# Swapping residues in a minibinder against an anti-sigma factor antagonist

The target is an anti-sigma factor antagonist from an Oscillospiraceae bacterium.

Target sequence: MNSDSSVEIVTQGKTVTAYLKGEIDHHNAGALRQRIDEAVTHRQPEILSLDFAGVSFMDSSGIGLVMGRYRLIENTGCQFYITNLSPHAYKVMQLAGLEKIAMLKKRKDERK

Starting binder: SKRREEYVAALVSLAEKFEEAVAANGGKSTPFVDDAYTALEIQVPRAEKDKKMSEESLETIVLIGLDLLIKFLESQ

Predicted structure:
């Protein structure tokens, strides 16, 4: 059975939040990228947040997805957040050095 | 250490193989290729220049690079 993924884009003020859901792999990362990029290009936000609460699995395509969105916004002044990370995803992203390009938040940081 | 040097060399080799594989397949940009190339362009110089990067971080970056190459080849 092929796993599906989706993204829900919510814009509030100057913040674009992409709620990722399902499994992120090389079969679906391109479509997720296109949805996020369309929103960023149209809204030119001051904050871009990628929310991982609904992500059940992620491979290296997820790292590429994050780094590609950083490249898109890096010279625009837009702040970059990656939120609701499982402990494993947080560790992987931290080891991959993504805290230098985004604010990484584990799922526990949002219980307030 | 010797293991650190092995990881850095492996990552450099993976980035070179990725570039070669993309060129051999026409050099076409796809969303996956763009994001994968971006990841390698960031990580290779980081691994080469940051002498304080832990072996655990280096191993993780190498595994990510390997998986990106495999995913590209599977998509051809």
């Amino acid at each position: 059975m092929n796993s599906d993924s989706s993204v829900e884009i919510v814009t509030q003020g100057k913040t674009v939040t992409a709620y990722l859901k399902g499994e992120i792999d090389h079969h679906n990362a391109g479509a997720l990228r296109q949805r996020i990029d369309e929103a960023v290009t149209h809204r030119q936000p001051e904050i871009l947040s990628l929310d991982f609460a609904g992500v059940s699995f992620m491979d290296s395509s997820g790292i590429g997805l994050v780094m590609g969105r950083y490249r898109l916004i890096e010279n625009t002044g837009c702040q970059f957040y990656i939120t609701n990370l499982s402990p494993h995803a947080y560790k992987v992203m931290q080891l991959a050095g993504l805290e230098k390009i985004a604010m990484l938040k584990k799922r526990k940081d949002e219980r307030k | 250490s010797k293991r650190r040097e092995e990881y850095v060399a492996a990552l450099v080799s993976l980035a070179e193989k990725f570039e070669e594989a993309v060129a051999a397949n026409g050099g076409k940009s796809t969303p996956f290729v763009d994001d994968a190339y971006t990841a390698l362009e960031i990580q290779v110089p980081r691994a080469e220049k940051d002498k304080k990067m832990s072996e655990e971080s280096l191993e993780t970056i190498v595994l990510i690079g390997l998986d990106l190459l495999i995913k590209f080849l599977e998509s051809q």

All structures and outcomes here are computed, not measured, and real binding may differ.

## Step 1

The starting binder is the first template, the design to beat. Its Ser57 hydrogen-bonds to the backbone of target Leu95. Should serine 57 to alanine go into the affinity-maturation round?

No; it is predicted to undermine binding. The model cannot place the variant reliably, perhaps because alanine lacks the hydroxyl for that bond.

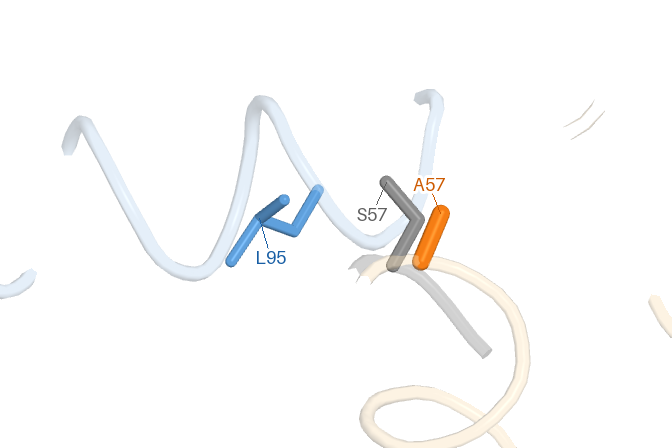
Serine 57 to alanine near target Leu95, with the old side chain gray, the new one orange and target residues blue. Each close-up shows one of several predicted models, with close polar atoms joined by dashes; some don't hold up in repeat predictions, and the text doesn't count them.

## Step 2

Binder Arg46 hydrogen-bonds to target Ala96's backbone, and binder Ile64 rests against target Ile63. Is arginine 46 to isoleucine, together with isoleucine 64 to glutamine, enhancing, neutral or detrimental?

Detrimental to predicted affinity. No dependable complex emerges. Burying polar glutamine against Ile63 could be costly, but either swap may be responsible.

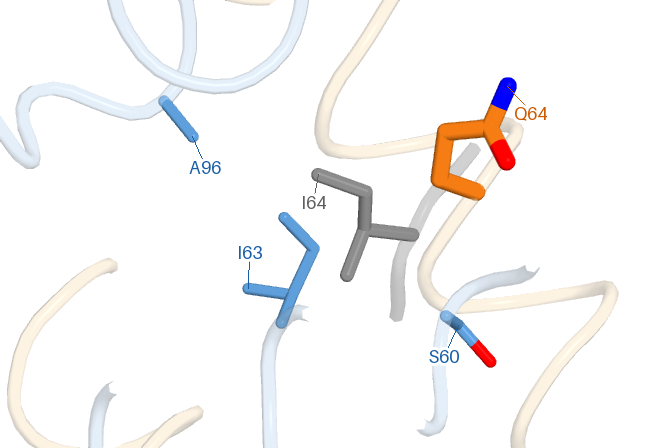
Isoleucine 64 to glutamine, overlaid on the template's pose, near target Ser60, Ile63 and Ala96.

## Step 3

Binder Asp35 touches target Gly64 and forms salt bridges with target Arg33 and Arg69. Is aspartate 35 to tryptophan an upgrade?

No, a predicted downgrade, with an uncertain binding pose. A bulky, neutral ring probably suits this positively charged spot poorly.

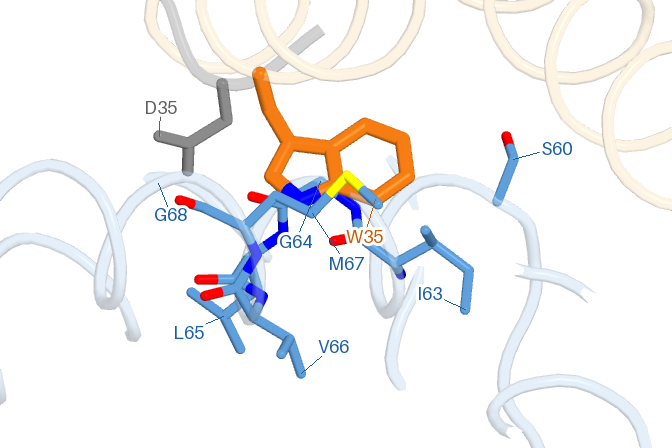
Aspartate 35 to tryptophan, overlaid on the template's pose, near target Ile63, Gly64 and Met67.

## Step 4

Binder Ile61 only grazes target Leu95 and Ala96. Does isoleucine 61 to phenylalanine make a better, worse or equivalent binder?

A worse binder, by prediction. The model finds no convincing placement; light contact may not mean there is room for a ring.

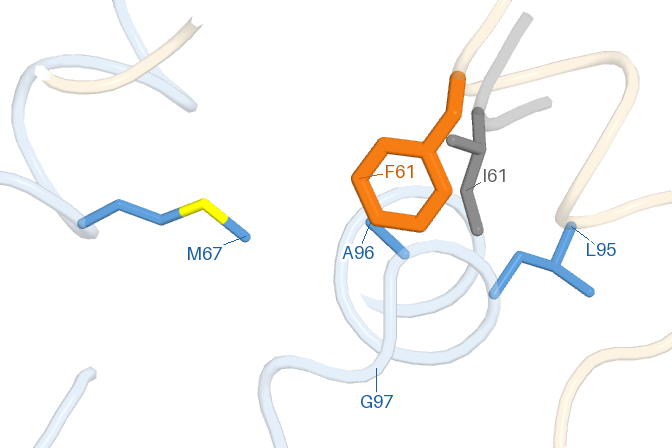
Isoleucine 61 to phenylalanine, overlaid on the template's pose, near target Met67, Leu95 and Ala96.

## Step 5

Binder Ile42 leans on target Met67. Suppose isoleucine 42 to valine were present. Would the binder become poorer?

Yes, it is expected to be poorer, and its pose becomes doubtful. Valine, a carbon shorter, may leave the hydrophobic contact underfilled.

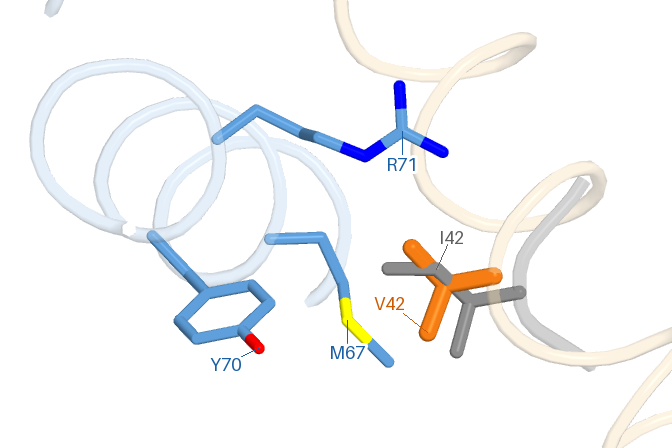
Isoleucine 42 to valine near target Met67, Tyr70 and Arg71.

## Step 6

Binder Gln43 touches target Met67 and hydrogen-bonds to target Ala96's backbone. Should glutamine 43 to leucine go forward?

Yes; it greatly boosts predicted binding and gives the new template. Leucine keeps the Met67 contact without the hydrogen bond. Binder Thr38 gains target Gly68, while binder Arg46 reaches target Lys100 and bonds to Gly97's backbone. A hydrophobic side chain probably suits the methionine better than an amide does.

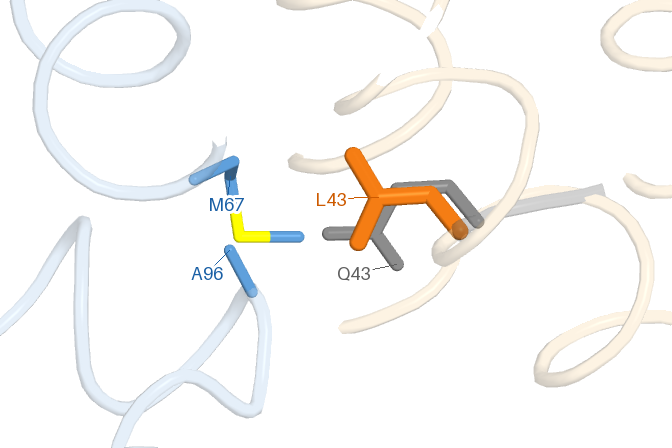
Glutamine 43 to leucine near target Met67 and Ala96.

## Step 7

Binder Thr38 contacts target Met67 and Gly68 and hydrogen-bonds to Arg71; binder Thr60 touches target Leu95. How would you classify threonine 38 to phenylalanine plus threonine 60 to valine?

Strongly detrimental in the model, which yields no trustworthy pose. Phenylalanine may crowd the target helix and cannot keep the hydrogen bond, but neither swap is tested alone.

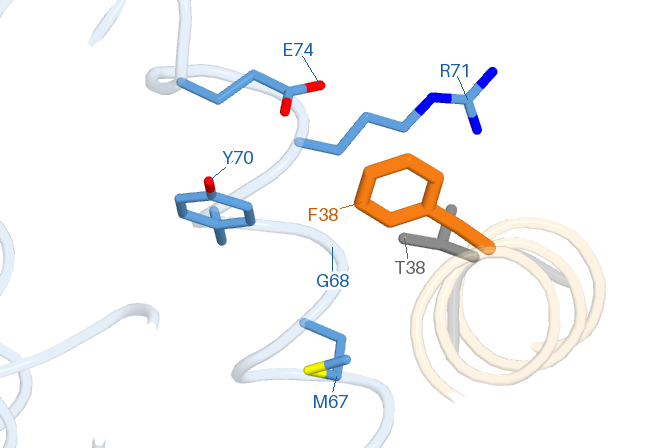
Threonine 38 to phenylalanine near target Met67, Gly68 and Arg71.

## Step 8

Binder Ala39 sits against target Met67. Is alanine 39 to lysine an upgrade?

No, a large predicted downgrade. The complex is left unresolved, plausibly because a long, charged side chain cannot fit this snug, nonpolar site.

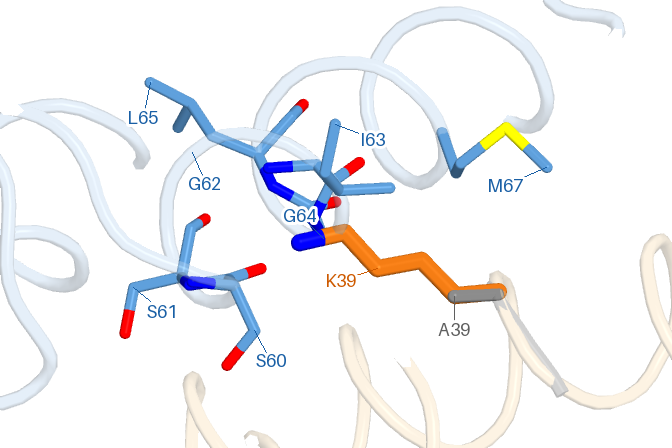
Alanine 39 to lysine, overlaid on the template's pose, near target Ile63, Gly64 and Met67.

## Step 9

Binder Ser57 now nestles against target Leu95 as well as bonding to its backbone. Evaluate serine 57 to tyrosine: better, worse or equivalent?

Much worse, as computed, with no reliable placement. Since alanine also fares poorly, the site seems to need a hydroxyl on a short side chain.

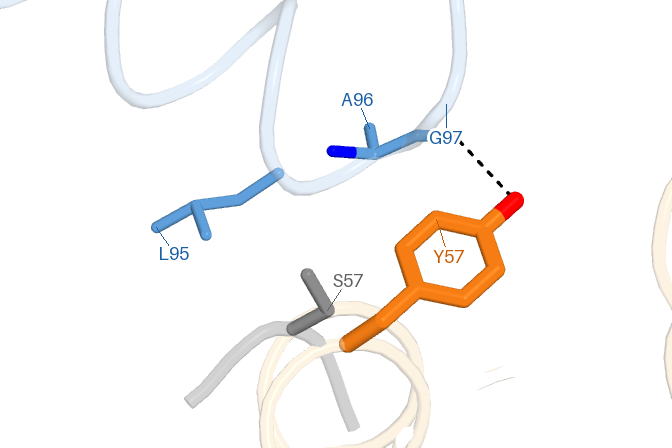
Serine 57 to tyrosine near target Leu95, Ala96 and Gly97.

## Step 10

Binder Leu68 lies against target Ser60. With leucine 68 to tyrosine, would the binder become poorer?

Yes, far poorer in the prediction. Yet tyrosine keeps that contact and hydrogen-bonds to the backbone of target Ser60 and Gly64, while binder Ile42 gains target Arg71. These contacts do not explain the decline.

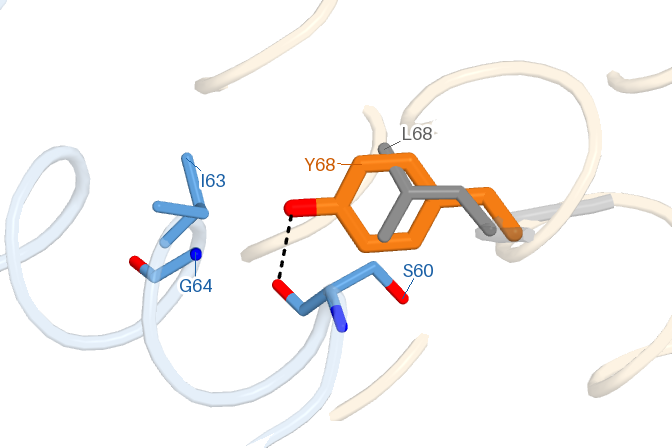
Leucine 68 to tyrosine near target Ser60, Ile63 and Gly64.

## Step 11

Neither Asn25 in the binder's first helix nor Gly65 in its third steadily touches the target. Should asparagine 25 to histidine and glycine 65 to alanine go forward together?

Yes; they boost predicted binding, and both join the template. Neither new residue makes steady target contact, so the interface offers no explanation. Alanine generally stabilizes helices better than glycine, but the credit cannot be divided.

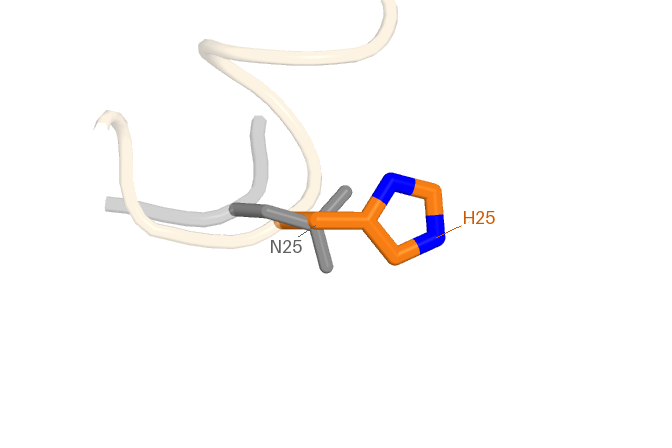
Asparagine 25 to histidine, with no target residue close enough to show.

## Step 12

Binder Glu56 rests on target Leu95. Is glutamate 56 to alanine enhancing, neutral or detrimental?

Neutral for predicted affinity, so the template stands. Alanine merely brushes Leu95 and binder Ser57 loses its packing there, while binder Leu68 gains a backbone hydrogen bond to target Ser60. The glutamate seems dispensable.

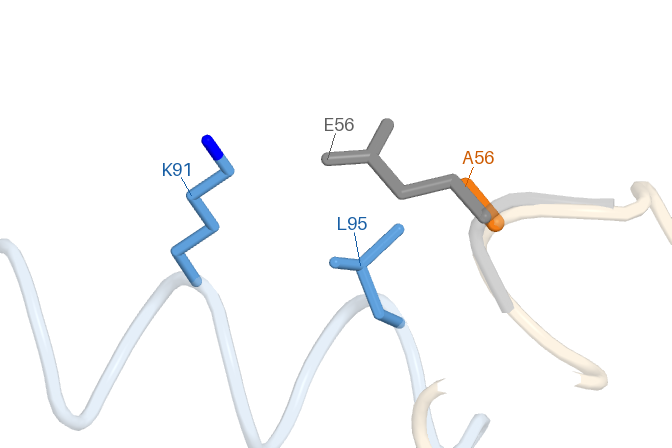
Glutamate 56 to alanine near target Lys91 and Leu95.

## Step 13

Binder Asp35 still pairs with target Arg33 and Arg69, while binder Arg46 touches the like-charged target Lys100. Is aspartate 35 to glutamine with arginine 46 to glutamine an upgrade?

No, a steep predicted downgrade, without a credible pose. Losing the salt bridges is a plausible cause, consistent with step 3, though the second swap may contribute.

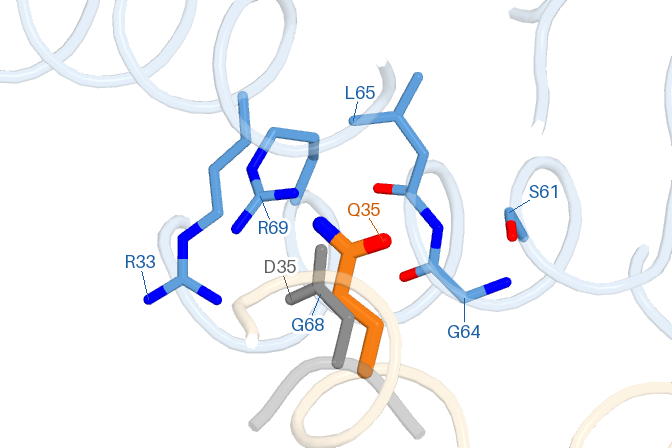
Aspartate 35 to glutamine, overlaid on the template's pose, near target Arg33, Gly64 and Arg69.

## Step 14

Binder Ile42 now touches both Met67 and Tyr70 on the target. On this template, is isoleucine 42 to valine better, worse or equivalent?

Far worse for modelled binding. Valine keeps Met67 but misses Tyr70. Binder Thr38 loses target Gly68 and binder Arg46 loses target Lys100, despite gains elsewhere, such as binder Leu43 meeting target Ala96. As in step 5, valine seems too short.

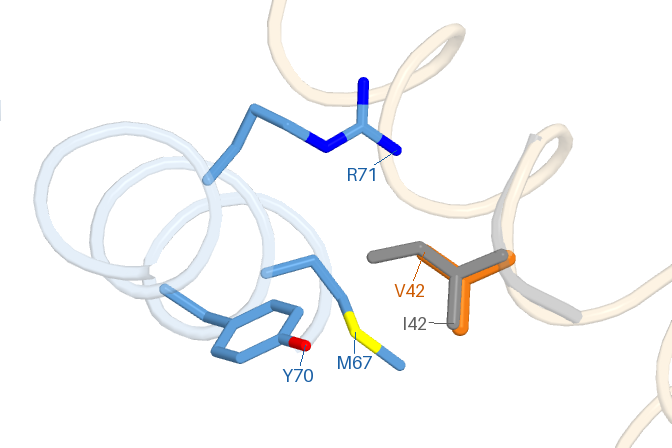
Isoleucine 42 to valine near target Met67, Tyr70 and Arg71.

## Step 15

Binder Leu43 lies against target Met67. Suppose leucine 43 to glutamine restored the original residue. Would the binder become poorer?

Yes, much poorer by prediction. The hydrogen bond to target Ala96's backbone returns, but binder Ala39, Ile42 and Arg46 lose target Met67, Tyr70 and Lys100, respectively. Close packing here appears to be worth more than that bond.

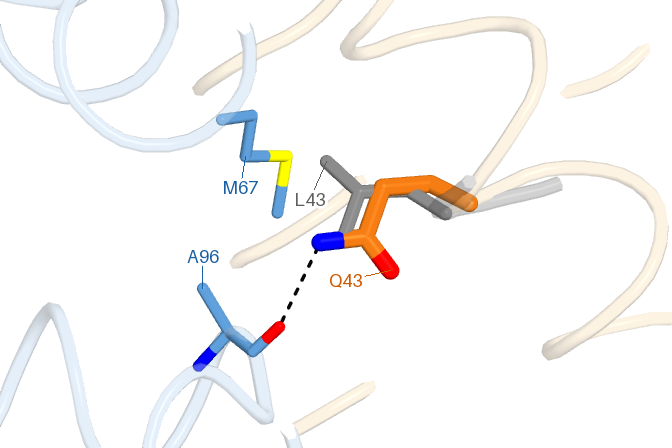
Leucine 43 to glutamine near target Met67 and Ala96.

## Step 16

Binder Arg46 remains against target Lys100, positive beside positive. Should arginine 46 to methionine go forward?

Yes; it is expected to boost binding and enters the template. Methionine contacts target Gly97 and Lys100. Binder Leu68 gains a backbone hydrogen bond to target Ser60, and binder Lys71 settles against target Asp59. Methionine likely keeps arginine's reach without the repulsion. The earlier isoleucine and glutamine also remove the charge, but they are shorter or more polar and come paired with other swaps.

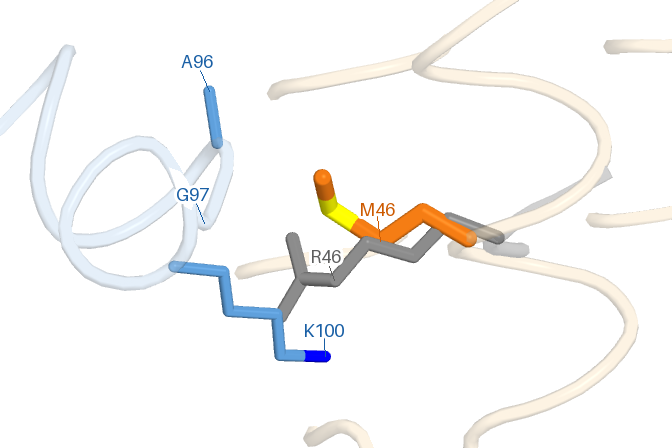
Arginine 46 to methionine near target Ala96, Gly97 and Lys100.

## Step 17

Binder Lys71 touches target His26 and forms a salt bridge with target Asp59. Classify lysine 71 to phenylalanine: enhancing, neutral or detrimental?

Neutral in the prediction, so lysine stays. The ring contacts target His26, Asp59 and Ser60, and binder Ile64 also reaches Ser60. Binder Asp67 and Leu68 lose backbone-mediated hydrogen bonds to that serine, but Asp67 escapes the like charge of Asp59. These gains may offset the lost polar bonds.

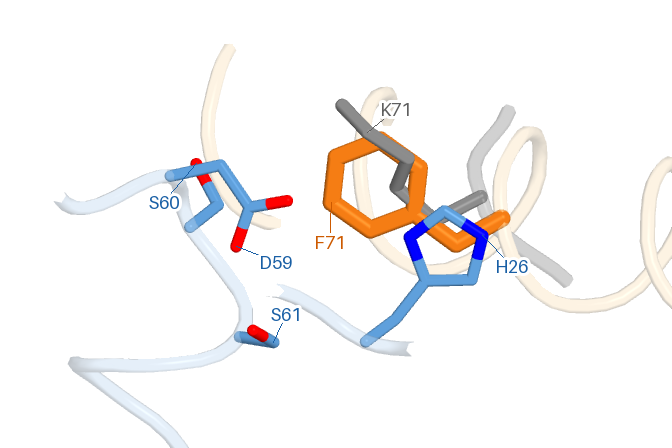
Lysine 71 to phenylalanine near target His26, Asp59 and Ser60.

## What the target wants

The best design comes from step 16 and carries His25, Leu43, Met46 and Ala65. It is predicted to bind far better than the starting binder, with a confidently modelled interface.

Final binder: SKRREEYVAALVSLAEKFEEAVAAHGGKSTPFVDDAYTALEILVPMAEKDKKMSEESLETIVLIALDLLIKFLESQ

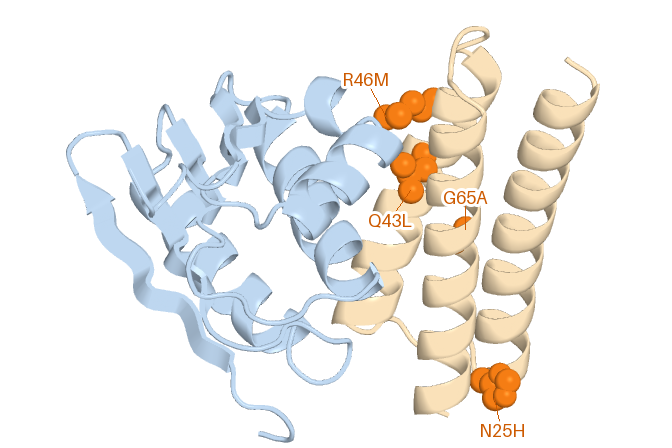
The final complex, with the target pale blue, the binder pale orange and the changed side chains as orange spheres.

The predictions favor a close hydrophobic fit around target Met67 and Tyr70 from the binder's second helix: small Ala39, full-length Ile42 and nonpolar Leu43, with Thr38 alongside. Near target Lys100 they favor a long, uncharged methionine at binder position 46, while binder Asp50 supplies a salt bridge. Target Arg33, Arg69 and Arg71 meet the binder's acidic Asp34, Asp35 and Glu41, of which only Asp35 is tested.

In the binder's third helix, the predictions favor Ser57 bonding to target Leu95's backbone, Ile61 beside target Ala96 and Leu68 at target Ser60. Binder Ile64 covers target Ile63, though it is never swapped alone. Positions 56 and 71 tolerate alanine and phenylalanine, respectively, and the paired swaps at 25 and 65 help without steady target contact.

The model disfavors aromatic rings at binder positions 35, 57, 61 and 68, lysine at 39, valine at 42, glutamine at 43 and alanine at 57. At positions 43 and 68, extra hydrogen bonds accompany weaker predicted binding, so they are no reason in themselves to choose a residue.